# Reshaping a nanobody against a YbaB/EbfC protein

The target is a YbaB/EbfC DNA-binding family protein from Amycolatopsis.

Target sequence: MSYQDELYHLAREIDATVAAVEQAATGAARNRVTWMLPGELGSVTVTGAGELVDVSVDVAAMKDYSTASLSRQLLLGIQRAEETAARRFETAIAAVRDEERLV

Starting nanobody, numbered sequentially along its chain: QVQLVESGGGLVQSGDSLRLSCTASGRTFSDYFLGWYRQAPGKRRELVADIGITGSAYYADSVKGRFTISRDNTKDTVYLQMNSLKPEDTAVYYCNAQDAFEPEDYWGKGTQVTVSS

This is the structural model for those sequences.
Amino acid sequence: MSYQDELYHLAREIDATVAAVEQAATGAARNRVTWMLPGELGSVTVTGAGELVDVSVDVAAMKDYSTASLSRQLLLGIQRAEETAARRFETAIAAVRDEERLV
Amino acid sequence: QVQLVESGGGLVQSGDSLRLSCTASGRTFSDYFLGWYRQAPGKRRELVADIGITGSAYYADSVKGRFTISRDNTKDTVYLQMNSLKPEDTAVYYCNAQDAFEPEDYWGKGTQVTVSS
């Protein structure tokens, strides 16, 4: 196999990997995932791309915490959900790239 | 199943330091959000400190500058270094972990910290 044939095959593998990554990214934006808020206060729903869609709070659980703690728990819950979605997306994209490289 | 075991609590005097540890068994901590909560008698529970998966830390205003949260994923352990302890820090301290891929929280049984004046 010539050096130029090797470059051609590498370019095709790269193109296939890019296409697979783009398709996975599009699919992630359509998904919805629900996470628990810290301290069992309720839940938050984000997309697979990390966009906040909904927050649901259990009013009965709120009375177990001080107001300052509740505010921080809500903020952290949203940040956790966004961070978790980002990590899952990165892991899925890495797996797609590795699988496409092994032809 | 994750089981969390806290240690390092005790009775100390105002101005002393303590280091709390929380160790997981059953699963690794690397994909967990980790936090410390406390509850004093007759008071509501409060978030004290939290550390994200990438190591970004958060602190309640009442402990900022005195407490430091850290994690060691190779030992599946989260720490709370408590310096310049005050009587108002007296509470049961609870470790909390939430898996990045599962929405359920895990809680330790708590460790007592008592700060005498």
């Amino acid at each position: 196999m010539s050096y130029q044939d090797e470059l051609y095959h590498l370019a095709r593998e790269i193109d296939a990997t890019v296409a697979a990554v783009e398709q996975a990214a599009t699919g992630a934006a359509r998904n919805r995932v629900t996470w628990m808020l810290p301290g069992e206060l309720g839940s938050v729903t984000v997309t697979g791309a990390g966009e906040l869609v909904d927050v649901s709070v259990d009013v009965a659980a709120m009375k177990d915490y001080s107001t300052a703690s509740l505010s921080r728990q809500l903020l952290l819950g949203i940040q956790r959900a966004e961070e978790t979605a980002a990590r899952r997306f990165e892991t899925a994209i890495a797996a797609v790239r590795d699988e496409e490289r092994l032809v | 199943q994750v089981q969390l075991v806290e240690s390092g609590g005790g009775l100390v005097q105002s101005g002393d330091s303590l280091r709390l540890s929380c160790t997981a068994s059953g699963r690794t901590f690397s994909d967990y959000f980790l936090g410390w909560y406390r509850q004093a008698p007759g008071k509501r529970r409060e978030l004290v400190a939290d550390i994200g998966i990438t190591g970004s830390a958060y602190y309640a205003d009442s402990v900022k500058g005195r407490f430091t949260i850290s994690r060691d994923n190779t030992k599946d352990t989260v720490y709370l270094q408590m310096n310049s302890l005050k009587p108002e820090d007296t509470a049961v301290y609870y470790c909390n972990a939430q898996d990045a891929f599962e929405p359920e929280d895990y809680w330790g049984k708590g460790t007592q910290v008592t700060v005498s004046s």

Every structure and binding outcome here is predicted rather than measured.

## 1. D50F and E102L

The binder's D50 forms a salt bridge with target R80 and rests against L76, while binder E102 grazes target W35. Could these substitutions cost the binder some grip?

Prediction: Yes, the modelled grip loosens sharply, and no reliable binding arrangement emerges. Phenylalanine may suit the charged surroundings poorly, though either substitution could be responsible. The starting nanobody remains the working design.

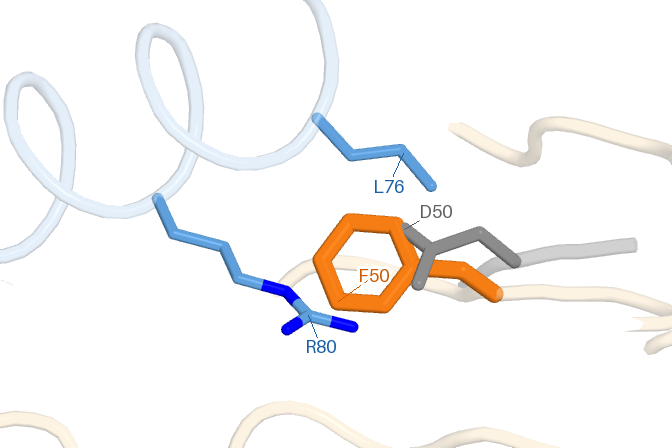
D50F beside target L76 and R80, with the old side chain gray, the new one orange and target residues blue. In every panel, a dashed line is a polar contact in that particular model; some don't hold up in repeat predictions, and the text doesn't count them.

## 2. S30L and D50N

Binder S30 has no lasting contact; D50 meets target L76 and R80. True or false: this pair changes binding very little?

Prediction: True, computed binding is similar, and neither is kept. The binder shifts, and N50 touches L76 and hydrogen-bonds to R80, suggesting that a neutral polar group can stand in for the acid.

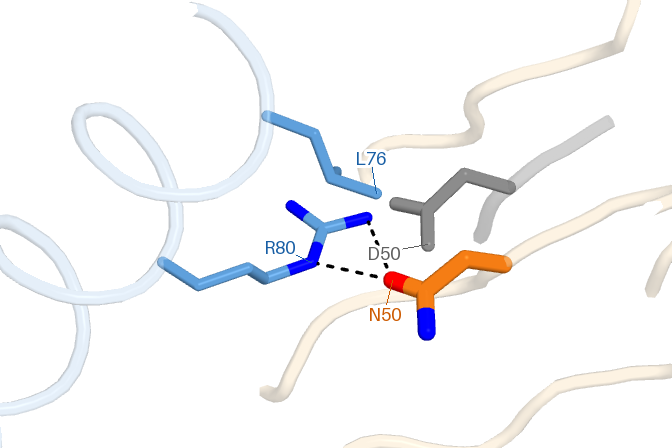
D50N with target L76 and R80.

## 3. Y58W and P103G

Binder Y58 lies against target R72 and L76, and binder P103 against target W35 and M36. How would replacing both change the interaction?

Prediction: It would be expected to strengthen, and both substitutions join the working design. W58 retains the R72 contact, while G103 only brushes W35 and M36. Binder D50 switches its salt bridge from target R80 to R72. A broader ring against arginine or a more flexible loop could explain the gain.

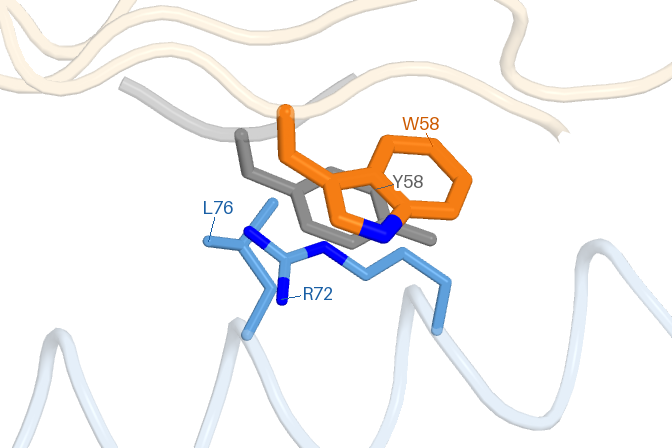
Y58W with target R72 and L76.

## 4. F33Y and F101D

Binder F33 touches target R80 and E83. Binder F101 leans on target R87, its backbone hydrogen-bonding to R88. Are these substitutions likely to hurt?

Prediction: No, they are expected to help, and both are kept. Y33 stays against R80 and hydrogen-bonds to E83, while D101 only skims the target. The added hydroxyl is a plausible contributor, but this candidate does not isolate it.

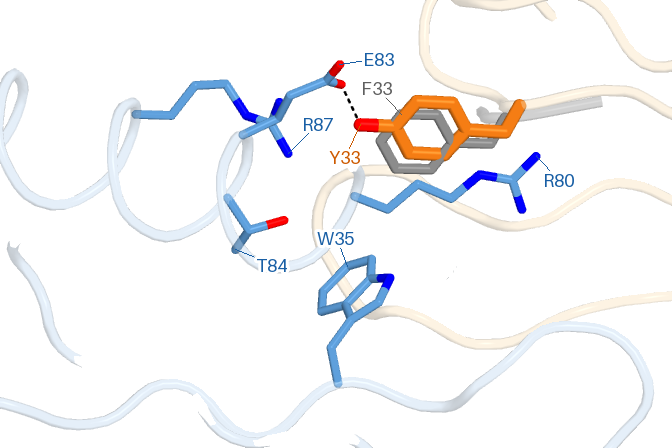
F33Y among target W35, R80, E83, T84 and R87.

## 5. D50L and G103R

Binder D50 pairs with target R72 and touches L76; binder G103 brushes target W35 and M36. What is the binding outcome of replacing them?

Prediction: Severely impaired binding in the model, with no dependable placement. Leucine cannot form the salt bridge, and arginine may crowd the loop; either could matter.

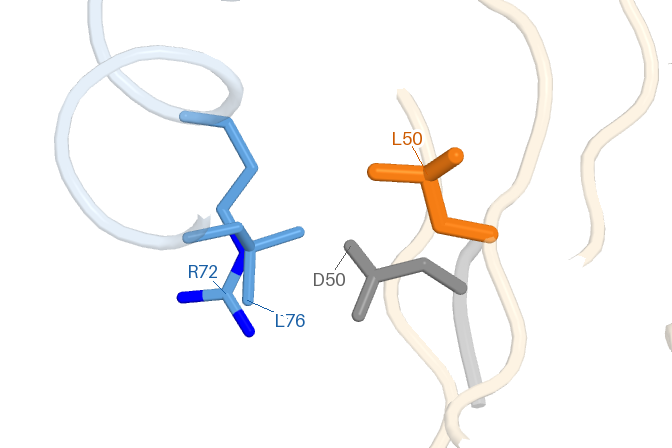
D50L with target R72 and L76.

## 6. Y33L and D99N

Binder Y33 rests on target R80 and hydrogen-bonds to E83, while binder D99 grazes target W35. Could this pair loosen the grip?

Prediction: Yes, the computed grip is far weaker, and the complex is uncertain. Losing tyrosine's ring and hydroxyl is a possible cause, though D99N may contribute.

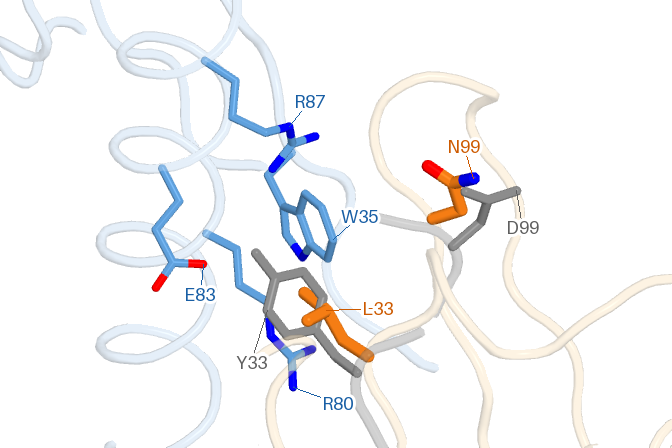
Y33L and D99N with target W35, R80, E83 and R87.

## 7. D99T and G103Y

Binder D99 and G103 both lightly touch target W35, and G103 also brushes target M36. True or false: these substitutions hardly affect binding?

Prediction: False; modelled binding deteriorates greatly. T99 still grazes W35, while Y103 lies along target T34, W35 and M36 and hydrogen-bonds to the T34 backbone. Binder Y37 loses target Q73, but the contacts do not readily explain so large a drop.

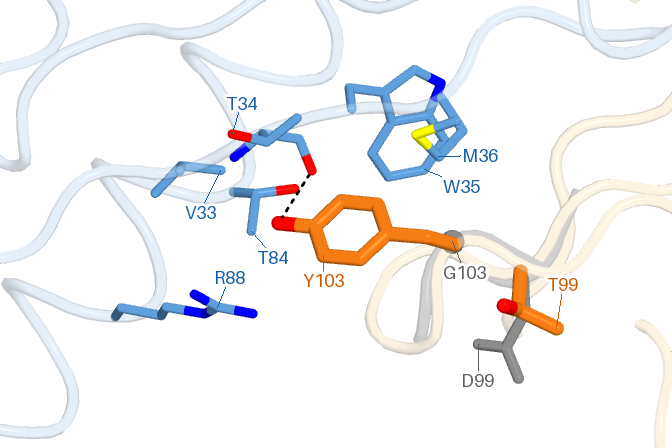
G103Y and D99T near target T34, W35 and M36.

## 8. Y33T and E102H

Binder Y33 engages target R80 and E83, and binder E102 skims target W35. How would this pair alter the interaction?

Prediction: It would weaken substantially in the model. The binder shifts, T33 touches W35 and R80 without bonding to E83, and H102 has no steady partner. Binder D50 trades target R72 for R80. Threonine may be too short to do tyrosine's job.

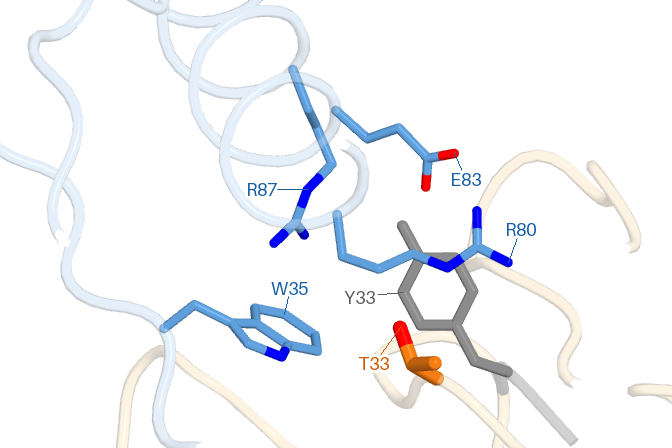
Y33T with target W35, R80, E83 and R87.

## 9. Y33H and E104D

Binder Y33 contacts target R80 and E83, while binder E104 scarcely reaches target M36. Is this candidate likely to harm the interaction?

Prediction: Yes, the expected harm is large. H33 touches target W35, R80 and E83 and hydrogen-bonds to T84 and the R80 backbone; binder D104 makes no lasting contact. The binder moves and its Y37 loses target Y65 and Q73, so the new bonds may come at a cost elsewhere.

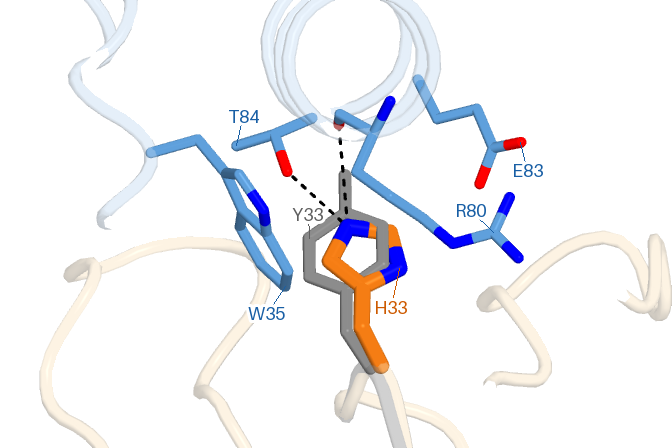
Y33H with target W35, R80, E83 and T84, the old binder overlaid on the new pose.

## 10. A100V

The backbone of binder A100 hydrogen-bonds to target R87. How does binding fare with valine?

Prediction: Essentially unchanged binding is expected, so alanine stays. V100 keeps the bond and adds packing against R87, which apparently contributes little.

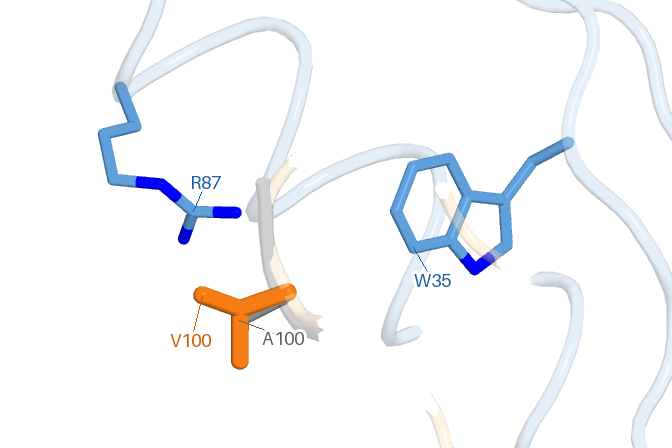
A100V with target W35 and R87.

## 11. E102L and D105K

Binder E102 grazes target W35, and binder D105 sits against target M36. Could replacing both acids cost some grip?

Prediction: Yes, the modelled grip slackens drastically, leaving no convincing complex. Making the loop less negative may be unfavorable against this arginine-rich site, though the two effects cannot be separated.

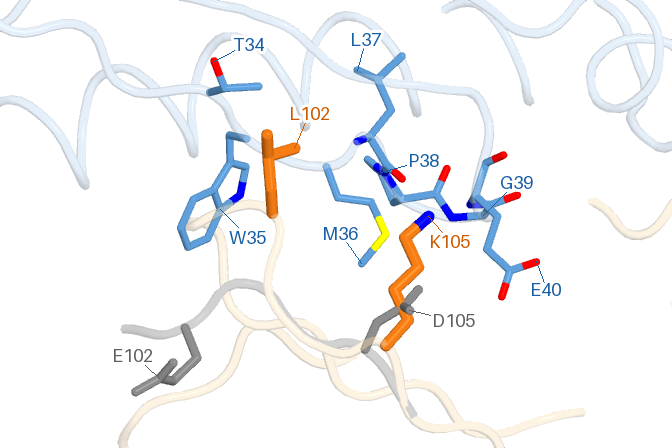
D105K and E102L overlaid on the earlier pose, beside target T34 through E40.

## 12. A100M

Binder A100 holds target R87 through a backbone hydrogen bond. True or false: methionine makes little difference?

Prediction: True, computed binding is about level, and alanine again stays. M100 preserves the bond and leans on R87. The backbone seems to matter more here than the side chain.

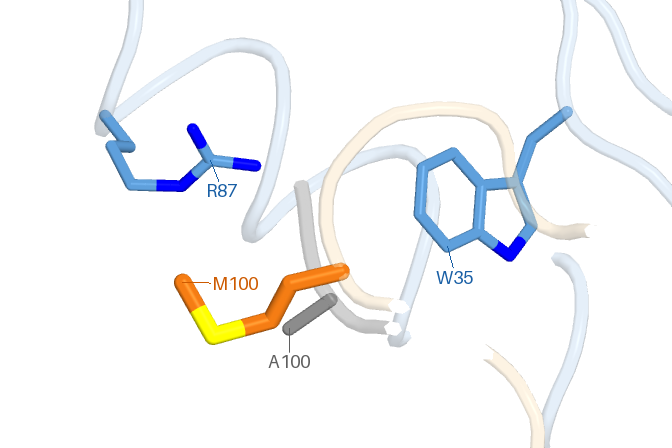
A100M with target W35 and R87.

## 13. Y33A

Binder Y33 lies against target R80 and hydrogen-bonds to E83. How would alanine change the interaction?

Prediction: It would be expected to weaken greatly. A33 still touches R80 but loses E83. This lone substitution suggests that tyrosine's ring, hydroxyl or both are important.

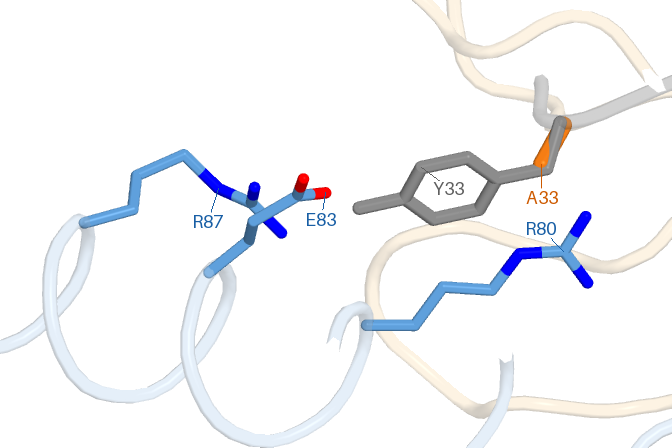
Y33A with target R80, E83 and R87.

## 14. D105E

Binder D105 touches target M36. Is a longer acid likely to hurt?

Prediction: No, it improves computed binding and enters the working design. E105 rests on target P38 and hydrogen-bonds to the backbone of G39 and E40. The extra carbon probably brings this loop within reach, outweighing repulsion from E40's nearby negative charge.

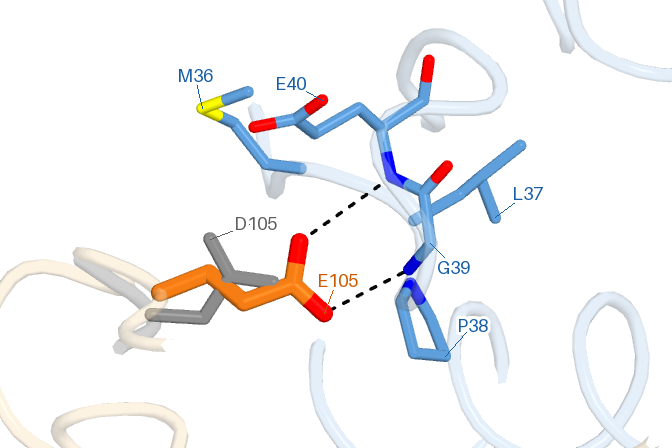
D105E beside target M36 through E40.

## 15. Y33L and D50E

Binder Y33 now hydrogen-bonds to target R87 as well as E83, and still touches R80. Binder D50 meets target R72 and L76. What outcome follows from replacing both?

Prediction: Heavily impaired binding in the model, without a trustworthy arrangement. Glutamate preserves the charge whereas leucine forfeits the hydrogen bonds, making Y33L the likelier cause, though D50E may contribute.

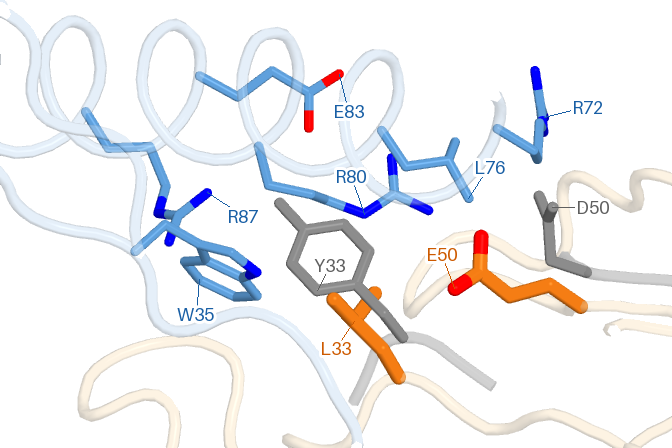
Y33L and D50E with target R72, L76, R80, E83 and R87.

## 16. Y33L and G103I

Binder Y33 engages target R80, E83 and R87; binder G103 skims target W35 and M36. Could this combination weaken the hold?

Prediction: Yes, the expected hold is much weaker, and the binder's position is uncertain. Lost hydrogen bonds, a bulkier loop or both may be responsible.

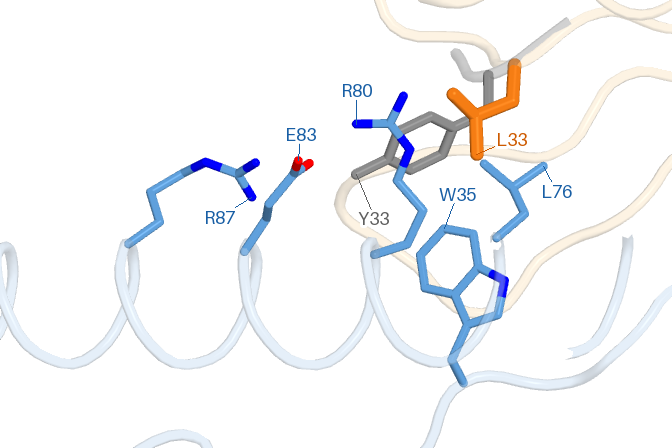
Y33L with target W35, L76, R80, E83 and R87.

## 17. Y33V

Binder Y33 rests on target R80 and bonds to E83 and R87. True or false: valine leaves binding much the same?

Prediction: False; computed binding falls steeply, with no reliable placement. Short, nonpolar valine presumably cannot replace tyrosine's reach or hydrogen bonds.

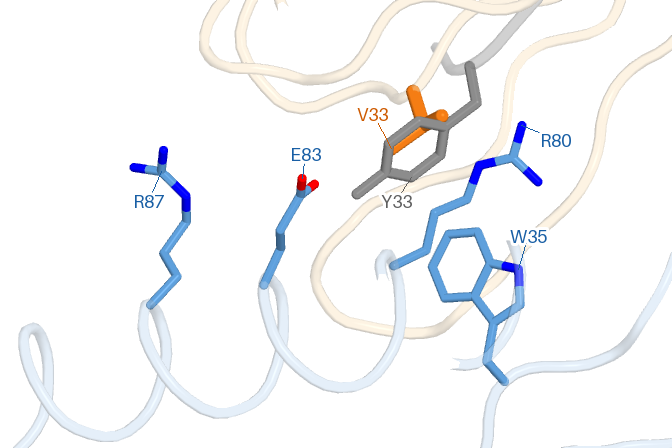
Y33V with target W35, R80, E83 and R87.

## 18. Y33L

Binder Y33 contacts target R80, E83 and R87. How would leucine alone change the interaction?

Prediction: It would weaken markedly in the model. L33 nestles against target L76 and R80 but makes neither hydrogen bond, and binder Q98 loses its bond to target W35. Despite gains elsewhere, nonpolar packing seems a poor replacement for tyrosine.

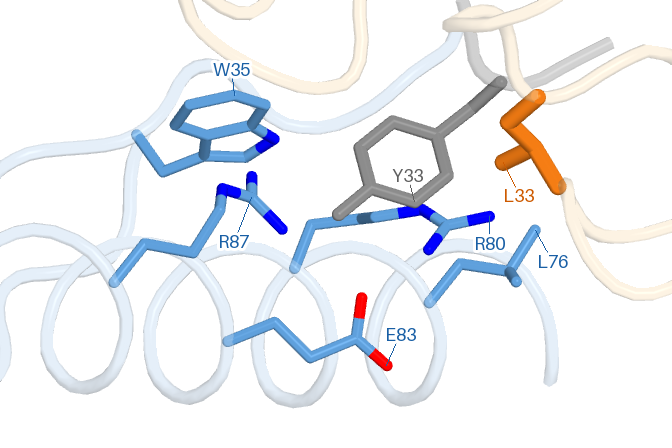
Y33L among target W35, L76, R80, E83 and R87.

## What this target wants

The best design carries F33Y, Y58W, F101D, P103G and D105E, and is predicted to bind far better than the start.

Final sequence: QVQLVESGGGLVQSGDSLRLSCTASGRTFSDYYLGWYRQAPGKRRELVADIGITGSAWYADSVKGRFTISRDNTKDTVYLQMNSLKPEDTAVYYCNAQDADEGEEYWGKGTQVTVSS

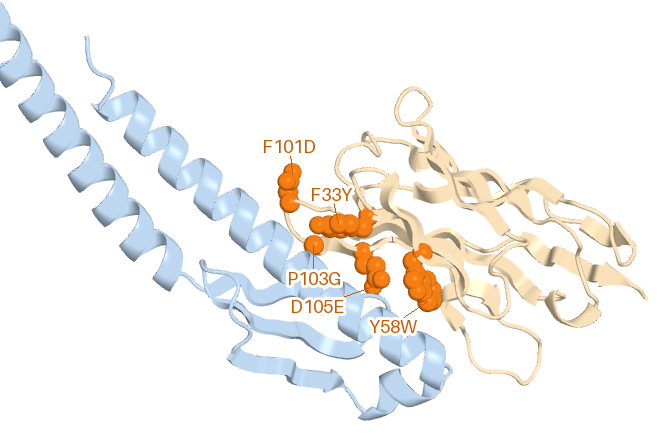
The final complex, with the target pale blue, the binder pale orange and side chains that differ from the start as orange spheres.

The predictions favor tyrosine at binder position 33, lying against target R80 and hydrogen-bonding to E83 and R87. They also favor glutamate at 105, reaching the target backbone at G39 and E40. Position 50 appears to need a polar side chain, with aspartate pairing with target R72. Binder W58, D101 and G103 belong to favored pairs, so their individual value is unresolved. Position 100 bonds through its backbone and accepts alanine, valine or methionine.

Around these, binder Y37, R44, R45 and L47 hold the target between D64 and Q73, and binder Q98 hydrogen-bonds to target W35, M36 and R80; no candidate tests replacing them.

The predictions argue against smaller side chains at 33 and, less directly, against hydrophobic residues at 50, bulk at 103 and positive charge at 105. They favor well-placed polar groups over simply adding contacts.